# Side-chain substitutions in a minibinder against a bacterial RidA/YER057c/UK114 superfamily protein

Target sequence: MKNIAINSKKAPAASGGYSQATLIKDATKLLFISGQIPESADGYTPDGFEPQCRLVWANVIAQLEAAEMIVANLTKVTVFLSSREYADLNSAIRQEYLGESKPSLTVIITGIFDEKWLLEIEAVAAA

Starting binder, 83 residues: GDESAEGLSERERRELEVERAIERAAIAMLRSYLRMLARAKEDGDDEEEIEYLMRMIRNLIKRHPRYEDILMRILDRFMRALQ

Structure prediction before any mutation:
């Protein structure tokens, strides 16, 4: 399997730990990760953006692990934020979890299904 | 039992479960880097990839100071097994 970053010079450059597109070649598995919410296995949502964000990433990683995949297998990440005020911290924590991986990325400010949830992340992985 | 004490204990248990989930994710990431490091050494000691993976491991531990002890123990055990 090959995971190829594509950043055409005919369009705006990427900034901050993502690629403008990701080309996947010769994958034998695709994993579609439903929007992970900031909720523990027993249904608890912590207060504050940072613990919620770290918990959502823990939930994403749990799905990857169940599929015998790792963070480097992520090809697309979509982040839904409840407020613009979280944009910088979201970017910092995301890059912490991604390391040097640069999947394709979308970040949108929007209402989230439950008003106590400050973010939600869906993703796609390939191996 | 005392309902107020049970309420605080339930909240504390839930907060601990959140912390455990975050800890498990950090451990999973470290283990993934360590497996990649083992492969890099088997494939002829690609020094460029090894340096990259060691940088990723160092950064992971630095960014998770709350879990430094468990992450360092796992790393130390792995490094001893390589010797």
């Amino acid at each position: 399997m090959k995971n190829i970053a594509i950043n055409s010079k005919k369009a705006p450059a990427a900034s901050g730990g993502y690629s403008q597109a990701t080309l996947i070649k010769d994958a034998t598995k695709l994993l579609f990760i439903s929007g992970q919410i900031p909720e523990s296995a027993d249904g608890y949502t912590p207060d504050g953006f940072e613990p919620q964000c770290r918990l959502v990433w823990a939930n994403v990683i749990a799905q990857l692990e169940a599929a015998e995949m790792i963070v480097a297998n992520l090809t697309k990440v979509t982040v839904f934020l409840s407020s613009r005020e979280y944009a910088d911290l979201n970017s910092a924590i995301r890059q912490e979890y991604l390391g040097e991986s640069k999947p394709s990325l979308t970040v949108i400010i929007t209402g989230i299904f439950d008003e106590k949830w400050l973010l939600e992340i869906e993703a796609v992985a390939a191996a | 039992g005392d309902e107020s004490a049970e309420g605080l204990s339930e909240r504390e248990r839930r907060e601990l479960e959140v912390e455990r989930a975050i800890e498990r994710a950090a451990i999973a990431m470290l283990r993934s880097y360590l497996r990649m490091l083992a492969r890099a050494k088997e494939d002829g000691d690609d020094e460029e990839e090894i340096e990259y993976l060691m940088r990723m491991i160092r950064n992971l531990i630095k960014r998770h100071p709350r879990y430094e002890d468990i992450l360092m123990r796992i790393l130390d055990r792995f490094m001893r097994a390589l010797q």

The site comprised a helical surface of the target, including R54, L55, A58, I61, E96 and Y97, and loop residues such as Y44, P46 and E100. Binder helix 1 ran from target Y44 to I61 and Y97, while helix 2 met E96 and E100. All structures and binding effects described here were computed and would need to be confirmed by experiment.

## Mutant 1: M29N

M29N was predicted to weaken binding. In binder helix 1, M29 had packed against target I61 and Y97; with asparagine, the complex could not be modelled reliably. A short polar amide was probably a poor replacement for a long nonpolar chain on this hydrophobic patch.

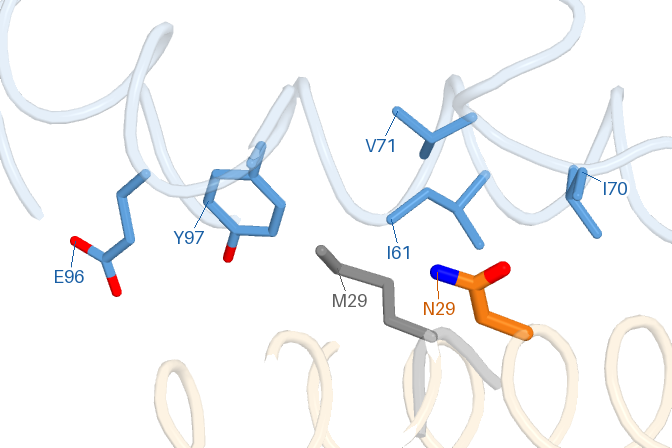
M29N near target I61 and Y97, with the old side chain in gray, the new one in orange and target residues in blue. The close-ups each come from a single predicted structure, whose polar contacts are dashed; only those that persist from model to model count as bonds in the text.

## Mutant 2: H64F

H64F was predicted to strengthen binding greatly. The histidine, in a binder loop, had only grazed target R54, E96 and Y97, whereas phenylalanine packed against Y97. Its nonpolar ring plausibly made a better partner for the tyrosine. Nearby, binder N59 gained a hydrogen bond to target E100, and binder R63 settled against target G99. This mutant became the running best.

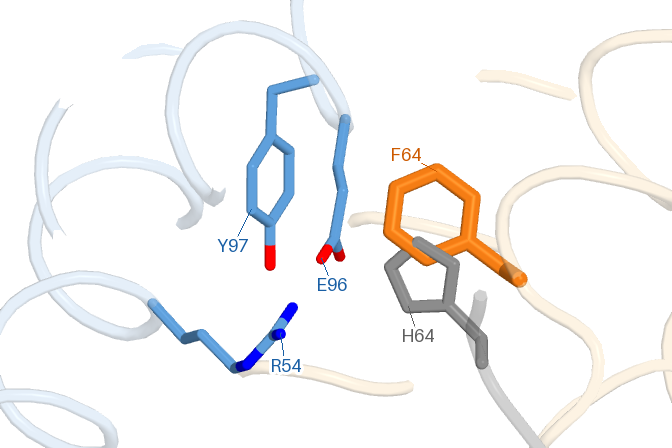
H64F beside target R54, E96 and Y97.

## Mutant 3: E15D/A21Q

Together, E15D/A21Q were predicted to improve binding. Both lay in helix 1, at positions that had made little contact. D15 packed against target Y44 and hydrogen-bonded to it. Q21 reached farther than alanine could, lying against target L55 and hydrogen-bonding to target N59 and the A41 backbone. Binder R14 also gained a hydrogen bond to the target D42 backbone, and binder I22 met L55. Better-matched polar groups may explain the gain, although neither substitution was tested alone. Both joined F64 in the running best.

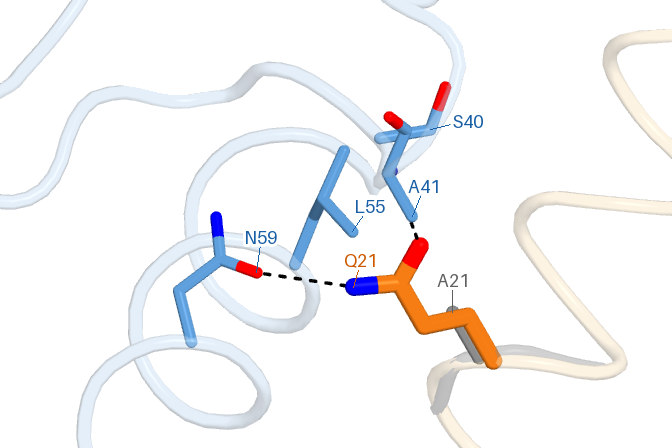
A21Q among target S40, A41, L55 and N59.

## Mutant 4: M29N/E42A

M29N/E42A was predicted to impair binding severely. N29 only brushed target I61, I70 and V71, giving up methionine's packing on I61 and Y97, and a new contact between binder S32 and target I70 did not compensate. Binder position 42 had no lasting contact in either form. Given mutant 1, M29N was the likelier cause.

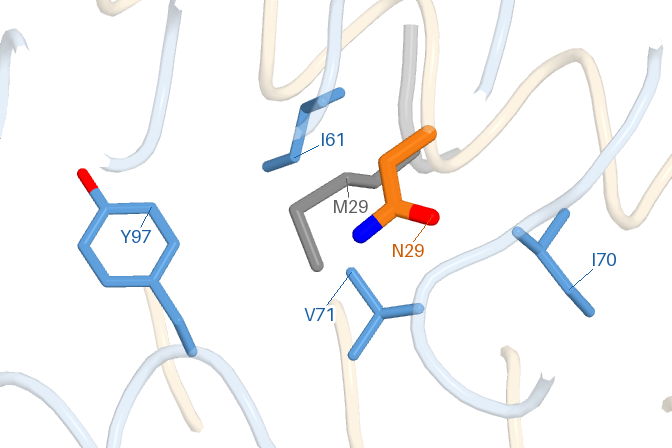
M29N with target I61, I70, V71 and Y97.

## Mutant 5: I70V

I70V, in binder helix 3, was predicted to leave binding essentially unchanged. Neither side chain made steady contact with the target, so removing a methyl group probably mattered little to the interface. The running best kept isoleucine.

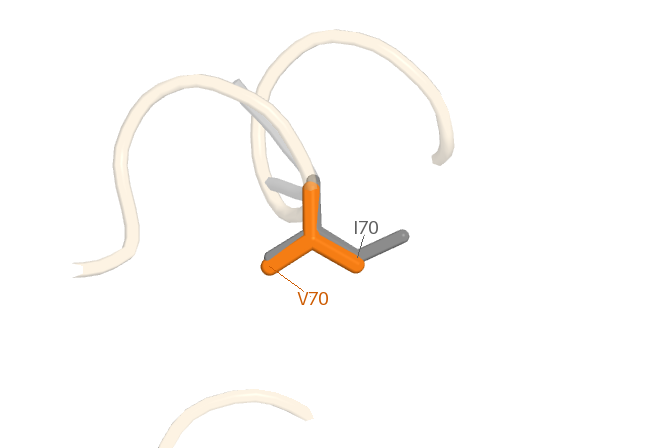
Binder substitution I70V, with no target residue near enough to be drawn.

## Mutant 6: M29I/Y33R

The helix 1 pair M29I/Y33R was predicted to weaken binding sharply, and no dependable complex emerged. Binder M29 had rested on target I61 and Y97, while binder Y33 had scarcely reached target I70. Isoleucine is hydrophobic but branches near the backbone, and may have lacked methionine's reach. Arginine also brought a charge near a nonpolar surface, so either substitution could have been responsible.

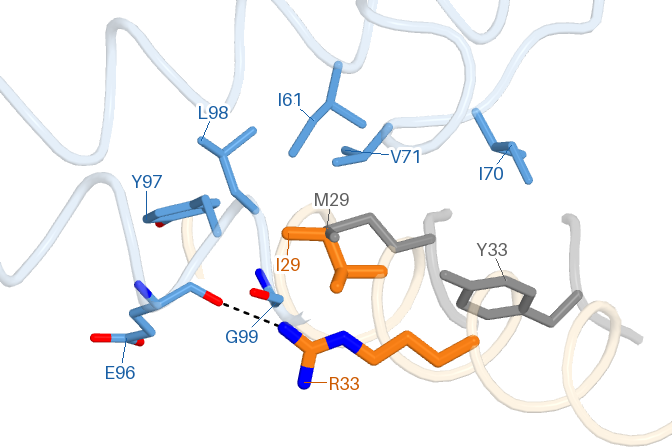
M29I/Y33R near target I61, I70, V71 and Y97.

## Mutant 7: A25F/F64W

A25F/F64W was predicted to impair binding greatly. The binder's position became uncertain, leaving no new contacts to interpret. In helix 1, A25 had fitted against target A58 and I61, where a phenyl ring may have found no room. Tryptophan also enlarged the loop residue that met target Y97, and the two effects could not be separated.

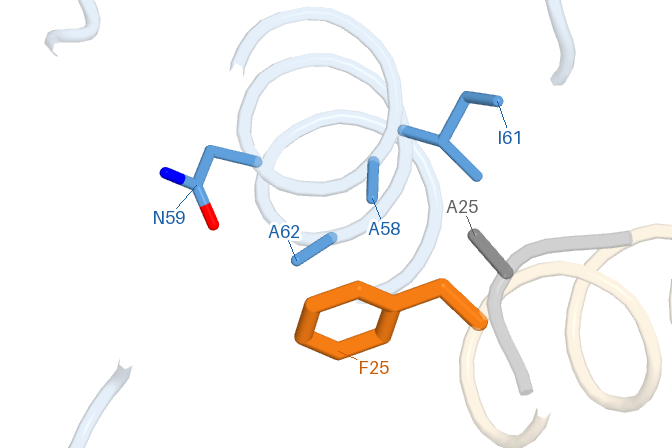
A25F facing target A58, N59, I61 and A62.

## Mutant 8: E19D/R66T

Predicted binding hardly changed with E19D/R66T. In helix 1, D19 lost glutamate's marginal contact with target P51. In the loop, threonine removed R66's salt bridge to target E50, but also its proximity to the like charge of target R54; these effects may have cancelled. Binder F64 picked up packing on target E96. Neither substitution was carried forward.

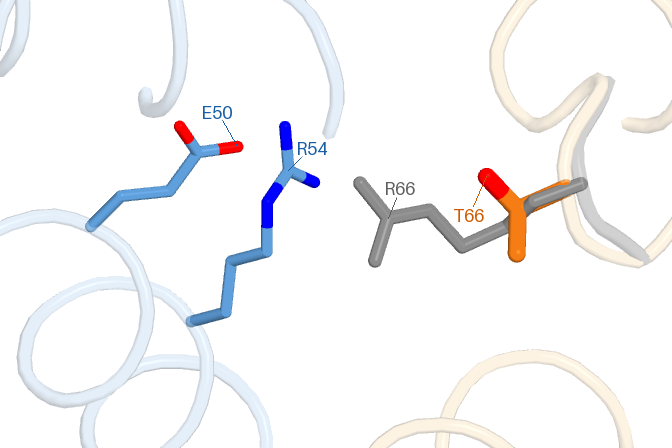
R66T near target E50 and R54.

## Mutant 9: M56Q

M56Q was predicted to have little effect on binding. This helix 2 residue exchanged packing against target E100 for a hydrogen bond to it. Because exposed polar groups already bond with water, the new interaction may have offered no net gain. Methionine was retained.

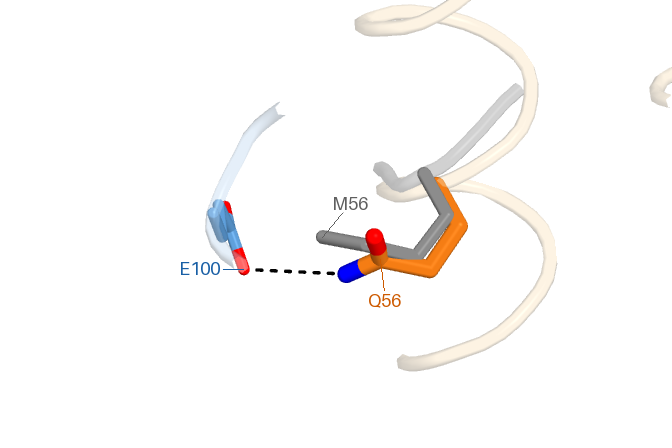
M56Q beside target E100.

## Mutant 10: M29N

Introduced alone into the running best, M29N was predicted to weaken binding substantially. As in mutant 1, replacing the methionine that covered target I61 and Y97 left no reliable binding arrangement. The substitutions adopted since then apparently could not make up for that hydrophobic contact.

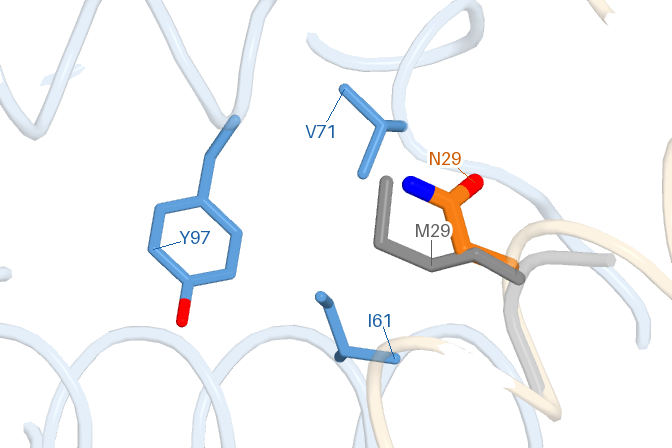
M29N against target I61, V71 and Y97.

## Mutant 11: M29V/N59K

M29V/N59K was predicted to impair binding markedly. Valine still packed on target I61 but no longer reached Y97. In helix 2, K59 replaced a hydrogen bond to target E100 with a salt bridge, while binder R55 lost its own bridge to that glutamate. Lysine thus seemed to displace an interaction rather than add one. Either substitution could have contributed, though valine's shorter reach fitted the earlier results at position 29.

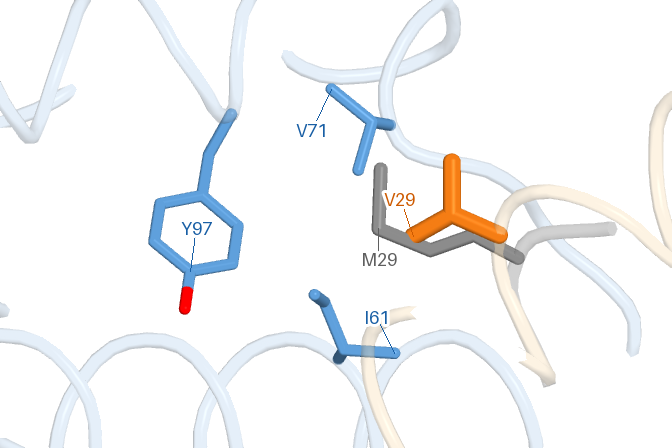
M29V with target I61, V71 and Y97.

## Mutant 12: N59Y

Binder substitution N59Y was predicted to weaken binding. Tyrosine lay against target G99 but gave up the hydrogen bond to E100, and the distant bond between binder R14 and the target D42 backbone also disappeared. A compact amide probably suited this acidic loop better than a bulky ring.

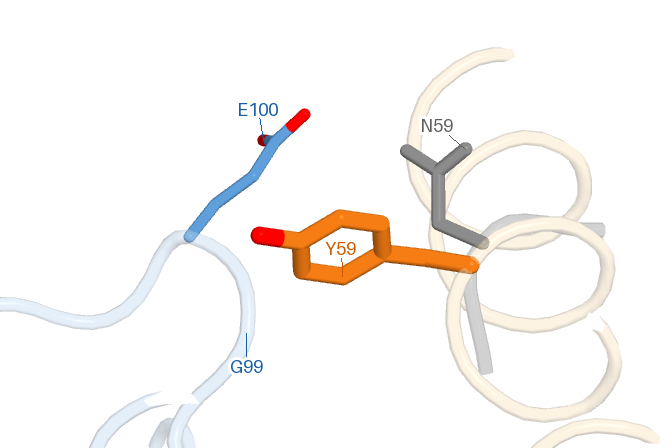
N59Y beside target G99 and E100.

## Mutant 13: D15E/R66K

For D15E/R66K, predicted binding stayed about level. E15 kept its packing on target Y44 without the hydrogen bond. K66 made no steady contact, losing both the attraction to target E50 and the repulsion from R54, while binder F64 again met target E96. Neither lost bond appeared essential, which hinted that Q21 had mattered more than D15 in mutant 3. The running best was unchanged.

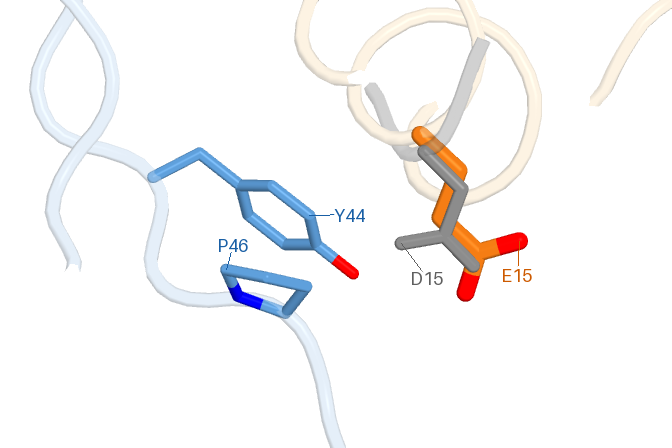
D15E next to target Y44 and P46.

## Mutant 14: R63E

R63E, in helix 2, was predicted to impair binding. Arginine had hydrogen-bonded to the backbone of target E96 and packed on E96 and G99; glutamate retained only the E96 packing. It could not donate that hydrogen bond, and its negative charge was probably unwelcome near target E96 and E100. Added packing by binder R55 on E100 and F64 on E96 did not offset the loss.

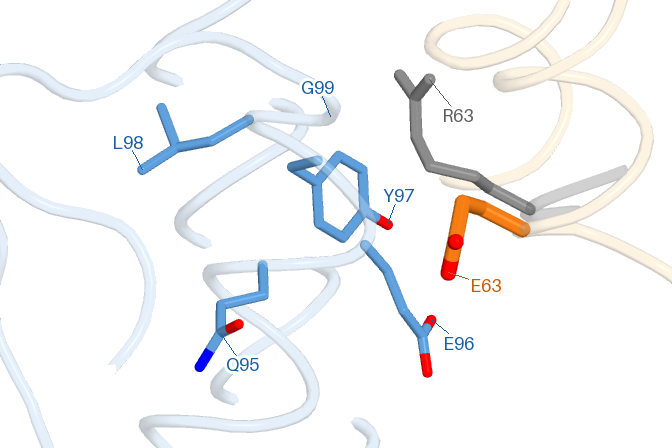
R63E alongside target E96, Y97 and G99.

## Mutant 15: S32T/F64W

S32T/F64W was predicted to weaken binding considerably. In helix 1, T32 packed on target I70, which serine had only skimmed. W64 stayed on target Y97 and added a hydrogen bond to E96. Binder Q21 and M29 gained packing on target S40 and V71, respectively, while binder R63 lost G99. These mostly added contacts did not explain the outcome. Tryptophan, shared with mutant 7, may have been too large, but it was never tested alone.

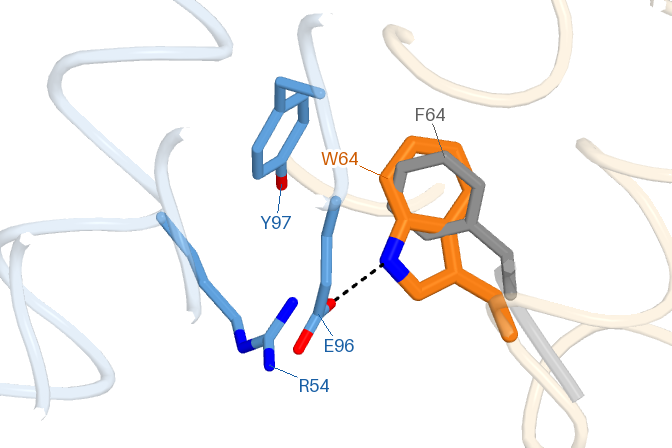
F64W among target R54, E96 and Y97.

## Mutant 16: I22M

I22M was predicted to impair binding. Methionine kept this helix 1 position's packing on target R54 and L55 and extended it to P51. Binder A28 met target E65, while binder R14 lost its hydrogen bond to the D42 backbone. The longer, more flexible chain may have shifted the helix, although the contacts gave no clear answer.

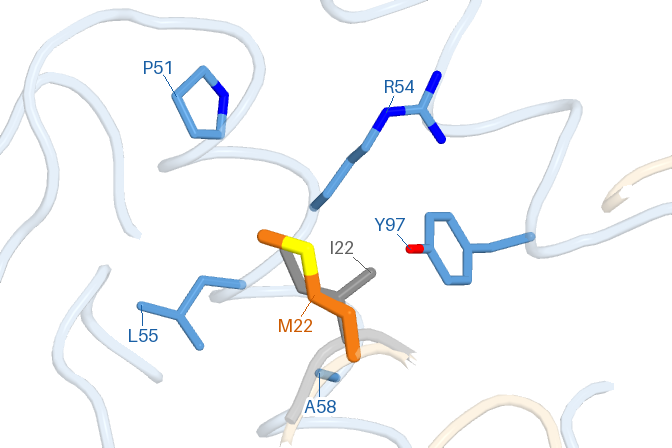
I22M with target P51, R54 and L55.

## The resulting design

The best design overall was mutant 3, carrying E15D/A21Q/H64F: GDESAEGLSERERRDLEVERQIERAAIAMLRSYLRMLARAKEDGDDEEEIEYLMRMIRNLIKRFPRYEDILMRILDRFMRALQ

Its interface was modelled with confidence, and it was predicted to bind far more strongly than the starting design.

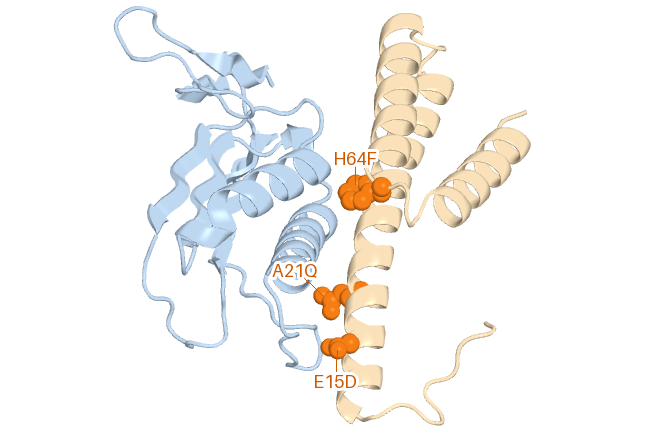
The final complex, with the target in pale blue, the binder in pale orange and side chains that differ from the start as orange spheres.

## What the target wants from a binder

The predictions favored a hydrophobic center on target I61 and Y97, covered by a long, flexible methionine at binder position 29 and a phenylalanine at 64. H64F gave the only gain traceable to a single substitution, and every mutant that replaced M29 was predicted to bind more weakly. Along helix 1, the favored design kept a small A25 against target A58 and I61, a branched I22 against R54 and L55, and the untested V18 against Y44, P46 and L55.

Around this center, the predictions favored hydrogen-bond donors: binder Q21, adopted together with D15, toward target A41 and N59; binder R63 toward the E96 backbone; and binder N59 toward E100, which also paired with binder R55. The substitutions tried at binder positions 19, 56, 66 and 70, and the return to glutamate at 15, made little predicted difference.

The predictions argued against asparagine at binder position 29, methionine at 22, tyrosine at 59 and glutamate at 63. Branched residues at 29, phenylalanine at 25 and tryptophan at 64 also looked unfavorable, though only in paired substitutions. Extra contacts alone did not reliably improve predicted binding.